Q: A tryptophan sits on a strand of this target, in a site that also offers several tyrosines and a leucine. What are the sequences?

A: No binding measurements enter this discussion; structures and outcomes alike are computed.

Q: The target is a single-stranded DNA binding protein, or perhaps one domain of it, from an unclassified Caudoviricetes phage: MAMPTISGSNATVFGGKDQELKYDVGQYGAYVLFNLGMQKAKKDQYGEWETTAKTTIKAAAYGELAEFIKDNIQHLDKVDFTAEMTGVDLWEGKDGTQANIQVKILTIGAPFRKKEDSGY

The starting design is a helical minibinder of 70 residues: SMSFDEKGEFAFKFVFGKSISEEQIDSLLKMLKKVKTEKELEVFVEALAKKFNLSEDQKRFLYRVLGDYQ

Co-folded model of the target and the binder:
Amino acid sequence: MAMPTISGSNATVFGGKDQELKYDVGQYGAYVLFNLGMQKAKKDQYGEWETTAKTTIKAAAYGELAEFIKDNIQHLDKVDFTAEMTGVDLWEGKDGTQANIQVKILTIGAPFRKKEDSGY
Amino acid sequence: SMSFDEKGEFAFKFVFGKSISEEQIDSLLKMLKKVKTEKELEVFVEALAKKFNLSEDQKRFLYRVLGDYQ
Repeated sequence: MAMPTISGSNATVFGGKDQELKYDVGQYGAYVLFNLGMQKAKKDQYGEWETTAKTTIKAAAYGELAEFIKDNIQHLDKVDFTAEMTGVDLWEGKDGTQANIQVKILTIGAPFRKKEDSGY
Repeated sequence: SMSFDEKGEFAFKFVFGKSISEEQIDSLLKMLKKVKTEKELEVFVEALAKKFNLSEDQKRFLYRVLGDYQ
């Protein structure tokens, strides 16, 4: 049975404290580790944007996809993606039990834009 | 390329994130330093998986990141 697949649009890529995605090549091939941030927003009655939901996903990618990500995607880039859920990290926060979803990236790339292109 | 300690720290923070303390991560790293063979790594990963109820995908991730240890 396949694990759940999730997708996101216009997600923000985050590296670690050094603002870098963590790339290496081990005996099983290349891998890259990073985070994906997503939020929903709406305009309030004054026209100001207000975040209504926010999530961060821990992402890993492997093989040729990891090489593509290392070479083409960096901290703070916007991406569309599909991924397979691989696990959940549960932790006790100030507001109760929190969850960080862990995924394996299946597809990733620049989001579509009608005006200023990402330059791909 | 990352050192084995760096790989260990990132791997544990990826899987356990905020569910374990920095002190607990340091303890896991000390235990990881004692791993000298692939078989010992297998024992270490299986013990973690049992203690923390890790998925098969989380175990595979740990093998992928830690598997070239010497």

Each mutant is made from the best design so far, the incumbent, and compared with it. After F14E/K18F/V65M, how well does this binder bind?

A: Probably less well than before, so the start remains the incumbent. Binder Phe14, in the first helix, nestles among target Leu33, Lys58, Ala59, Ala60 and Gln102, while binder Lys18 rests on target Trp91 and binder Val65 on target Tyr31. The mutant has no reliable placement. Burying glutamate in a largely nonpolar patch is a plausible cause, though the mutations cannot be separated.

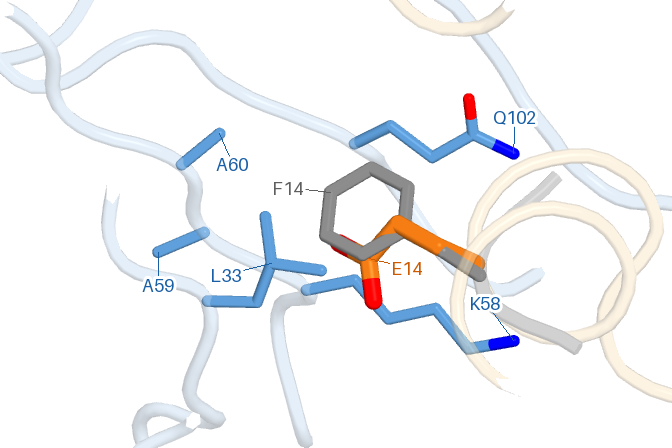
F14E overlaid on the earlier pose near target Leu33, Lys58 and Ala60, with the old side chain gray, the new one orange and target residues blue. Dashes in these pictures mark polar contacts in a single prediction; some don't hold up in repeat predictions, and the text doesn't count them.

Q: Rate K7R/K13D/D68Q as positive, negative, or null for affinity.

A: Positive, most likely, and this becomes the incumbent. Binder Asp13 keeps a backbone hydrogen bond to target Lys58 and adds a salt bridge, which may explain the gain: like charges become opposite ones. Elsewhere contacts weaken. Binder Arg7 loses lysine's salt bridge to target Asp24, binder Gln68 only grazes the stretch around target Gly26, and binder Gly67 loses its hydrogen bond to target Gln27.

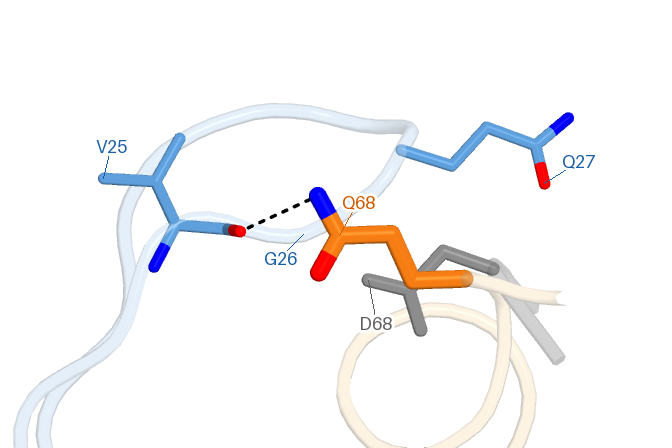
D68Q beside target Val25, Gly26 and Gln27.

Q: Quick sanity check on F10K/V15H/Y63V: gain, loss, or wash?

A: A large predicted loss, with no dependable docking. In the incumbent, binder Phe10 lies against target Lys22, binder Val15 makes a backbone hydrogen bond to target Gln102, and binder Tyr63 brushes target Tyr28. Lysine at position 10 would put like charges together, one possible reason.

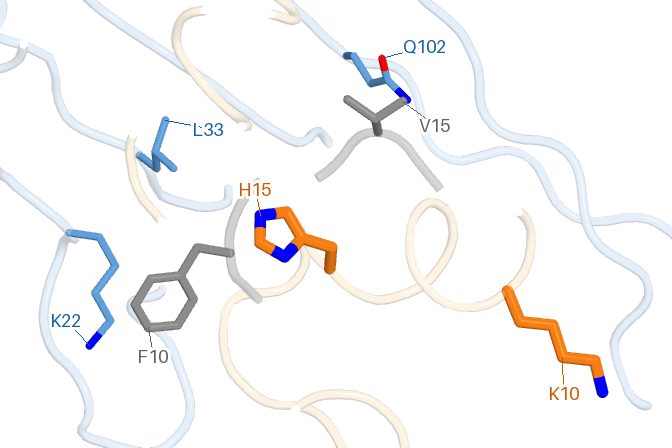
V15H and F10K overlaid on the earlier pose near target Lys22, Leu33 and Gln102.

Q: Would D13P/Y63V/Q68K be a gain or a loss for binding to the target?

A: A heavy loss is predicted, and the binding mode becomes uncertain. Proline cannot form the salt bridge to target Lys58 and may distort the binder's first helix. Binder Tyr63 and Gln68 have only slight contacts to lose, which makes proline the likelier suspect.

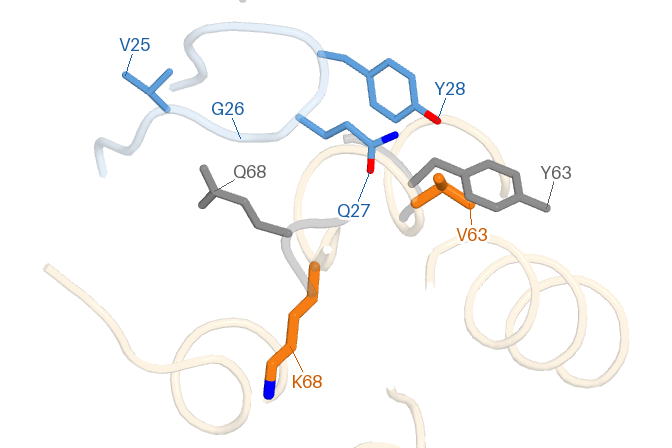
Q68K and Y63V overlaid on the earlier pose near target Val25, Gly26, Gln27 and Tyr28.

Q: How well does the binder bind after F14L/F61L/V65S?

A: Probably far less well. Binder Phe14 and Phe61, from the first and fourth helices, both cover target Leu33 and Ala60, and binder Val65 meets target Tyr31. All of these side chains shrink, and no clear pose emerges. Nonpolar character alone may be insufficient without the size and flatness of the rings.

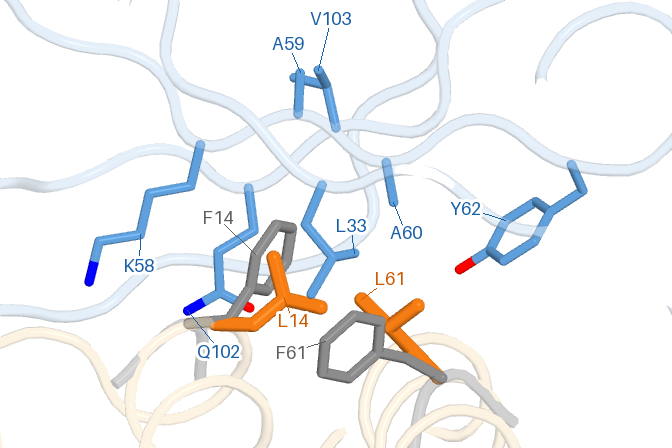
F14L and F61L overlaid on the earlier pose near target Leu33, Ala60 and Tyr62.

Q: Is F10H/F16D/F61Q positive, negative, or null for affinity?

A: Negative, most likely, with no trustworthy placement. Each phenylalanine becomes polar, presumably weakening the cover that binder Phe10 gives target Lys22 and binder Phe61 gives target Leu33 and Ala60. Binder Phe16 only skims target Asp89, which aspartate could repel.

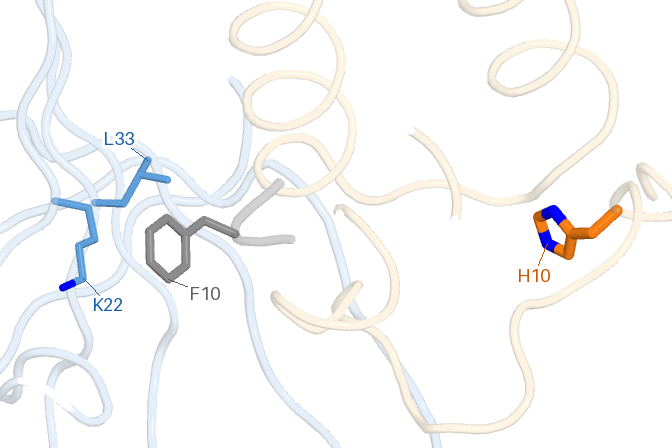
F10H overlaid on the earlier pose near target Lys22 and Leu33.

Q: Gain, loss, or wash for D13K/K18N/G67S?

A: A large loss in the predictions, which leave the pose unresolved. Binder Lys13 gives up the salt bridge to target Lys58, but the starting design docks with that same lysine, so more is probably involved. Asparagine lacks the long chain that binder Lys18 lays on target Trp91, and serine could constrain the binder loop where Gly67 approaches target Gln27.

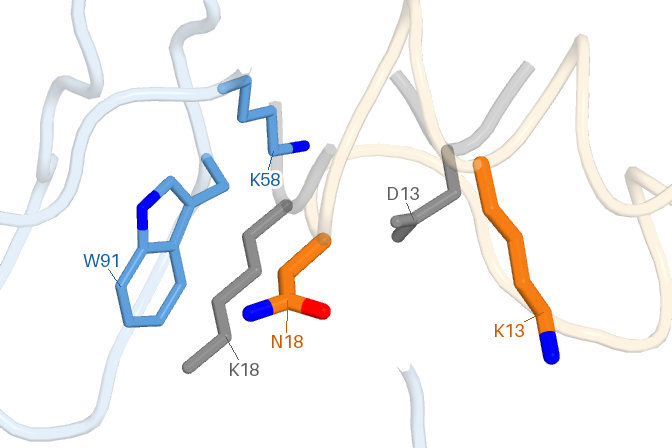
K18N and D13K with target Lys58 and Trp91.

Q: Would M2E/V15L/Q58S be a gain or a loss?

A: A steep predicted loss, without a credible pose. Binder Met2, in the N-terminal loop, leans on target Lys22 and Tyr31 and hydrogen-bonds through the backbone to target Asp24, which glutamate might repel. Serine is probably too short to replace binder Gln58 against target Gly87 and Gln102. Leucine also changes the shape of binder position 15, beside that same glutamine.

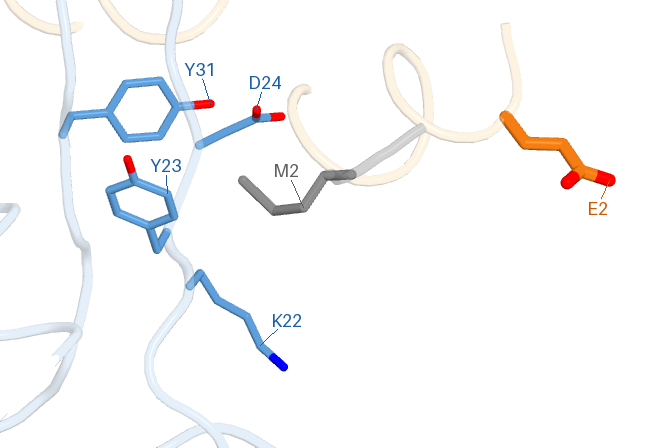
M2E overlaid on the earlier pose near target Lys22, Asp24 and Tyr31.

Q: After M2Y/S19N/F61W, how well does it bind?

A: Probably much less well, and its position is uncertain. Tryptophan may be too bulky where binder Phe61 meets target Leu33 and Ala60, and asparagine may upset binder Ser19's hydrogen bond to target Asp89. Tyrosine's own effect beside target Lys22 and Tyr31 cannot be singled out.

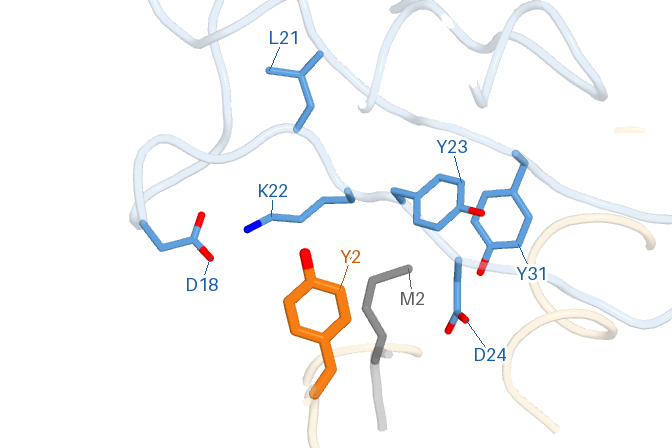
M2Y overlaid on the earlier pose near target Lys22, Tyr23, Asp24 and Tyr31.

Q: Rate V15Y/K18F for affinity.

A: Strongly negative, most likely. Phenylalanine could in principle stack on target Trp91 in place of binder Lys18, but no convincing complex appears. Tyrosine might crowd the backbone hydrogen bond between binder position 15 and target Gln102. Either mutation could be responsible.

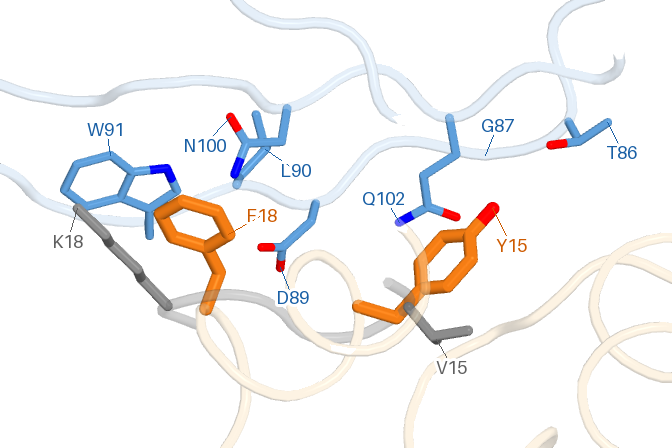
K18F and V15Y overlaid on the earlier pose near target Trp91, Asn100 and Gln102.

Q: Quick check on R7K/V15I: gain, loss, or wash?

A: A large predicted gain, and the new incumbent. Binder Lys7 settles against target Asp24 and restores the salt bridge. Binder Ile15 keeps the backbone hydrogen bond to target Gln102 and adds another to target Asn100. Like valine, and unlike histidine, leucine or tyrosine, isoleucine branches next to the backbone, which may suit this spot. The mutations share the credit.

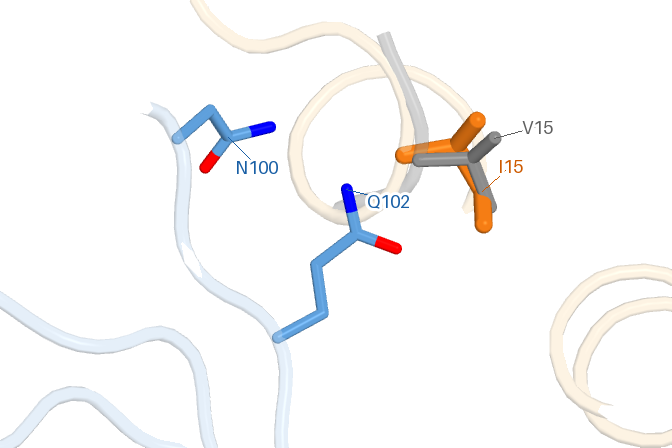
V15I beside target Asn100 and Gln102.

Q: Would F14Y/F61L/Q70M be a gain or a loss for binding?

A: A large loss is expected, with no settled pose. Tyrosine adds a hydroxyl where binder Phe14 fits among target Leu33, Ala59 and Ala60, and burying it could be costly. Leucine again removes the neighboring ring of binder Phe61. Binder Gln70 has no lasting target contact to lose.

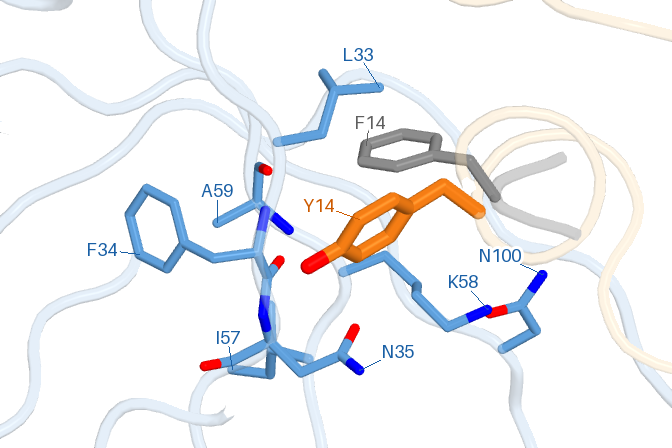
F14Y overlaid on the earlier pose near target Leu33, Lys58 and Ala59.

Q: After M2F/K7R/E23K, how well does this binder bind?

A: Probably better than before, so it takes over as incumbent. Binder Phe2 lies against target Lys22 and Asp24, leaving target Tyr31 but keeping the backbone hydrogen bond. Binder Arg7 now holds the salt bridge to target Asp24 and also hydrogen-bonds to the backbone of target Val25. Arginine makes only slight contact in an earlier incumbent, so its value seems to depend on its surroundings. Binder position 23, in the second helix, has no steady target contact before or after.

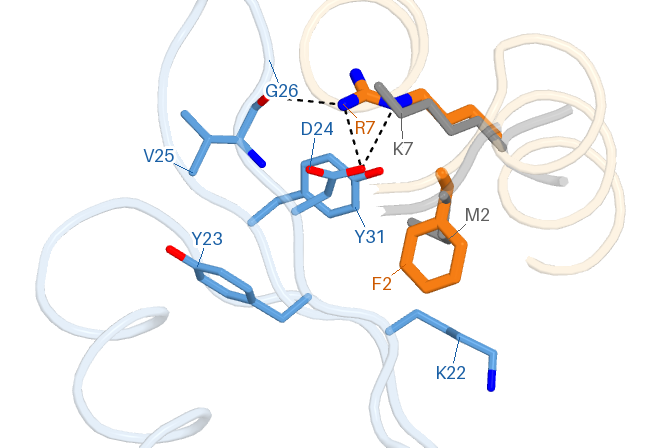
M2F and K7R near target Lys22, Asp24, Val25 and Tyr31.

Q: Positive, negative, or null for T37S/K59M/F61M?

A: Very negative, most likely, with no firm placement. Of these binder residues only Phe61 steadily contacts the target, at Leu33 and Ala60. Flexible methionine may replace that ring poorly, although the other mutations could affect the binder's fold.

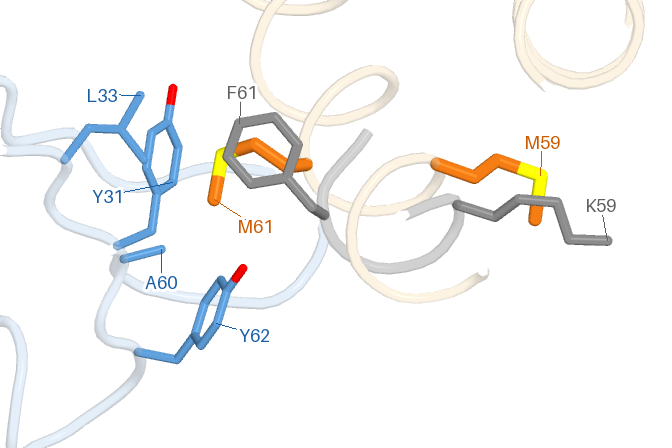
F61M and K59M near target Tyr31, Leu33, Ala60 and Tyr62.

Q: Sanity check on F16R/D57V: gain, loss, or wash?

A: A large predicted loss, and the pose is unclear. Binder Phe16 only grazes target Asp89 and Asn100, while binder Asp57 rests against target Thr86. These modest contacts do not explain so large a drop.

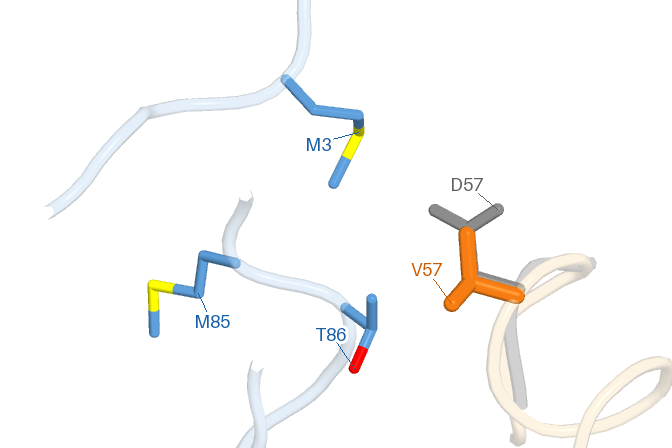
D57V overlaid on the earlier pose near target Met3, Met85 and Thr86.

Q: Would Y63I/R64V/Y69F be a gain or a loss?

A: Neither one, by prediction, so the incumbent stays. Binder Ile63 still meets target Tyr28, and binder Phe69 still meets target Gln27. Binder Val64 gives up arginine's packing and hydrogen bond with target Tyr28, keeps target Tyr62 and picks up target Tyr31. Binder Glu38 gains packing against target Tyr28, while binder Val65 loses target Leu33. These exchanges may roughly cancel.

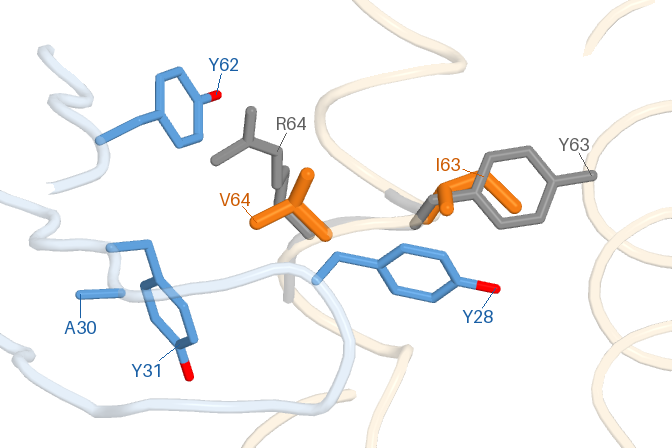
R64V and Y63I near target Tyr28, Tyr31 and Tyr62.

Q: Which design comes out best overall?

A: The one carrying M2F/K7R/K13D/V15I/E23K/D68Q relative to the start. It is predicted to bind far better, with a confidently modelled interface.

Its sequence is: SFSFDERGEFAFDFIFGKSISEKQIDSLLKMLKKVKTEKELEVFVEALAKKFNLSEDQKRFLYRVLGQYQ

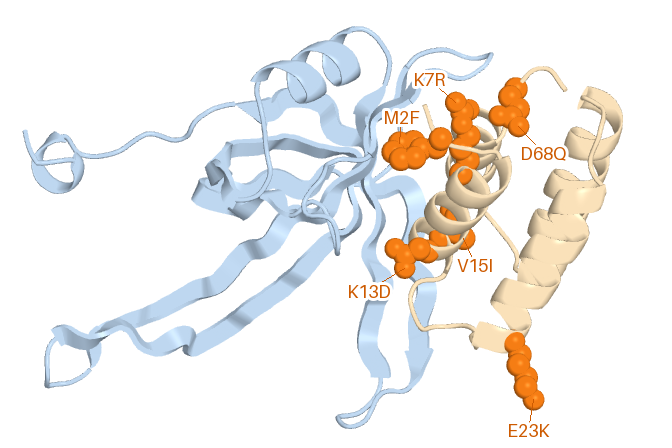
The whole final complex, with the target pale blue, the binder pale orange and side chains that differ from the start as orange spheres.

Q: What does this target want from a binder?

A: The predictions favor phenylalanines at binder positions 14 and 61, covering target Leu33 and Ala60. Every mutant replacing either fares worse, though always with other mutations present. Around that center they favor isoleucine at binder position 15 beside target Asn100 and Gln102, aspartate at 13 for target Lys58, arginine or lysine at 7 for target Asp24, and phenylalanines at 2 and 10 against target Lys22.

The best design also retains binder Lys18 on target Trp91, binder Ser19 at target Asp89, binder Gln58 at target Gln102 and binder Val65 on target Tyr31. Binder positions 63, 64 and 69 appear more forgiving, at least when changed together.

The predictions argue against polar, smaller or bulkier replacements for the central rings, rings or leucine at binder position 15, proline in the first helix, and like charges facing target Lys22, Asp24 or Lys58.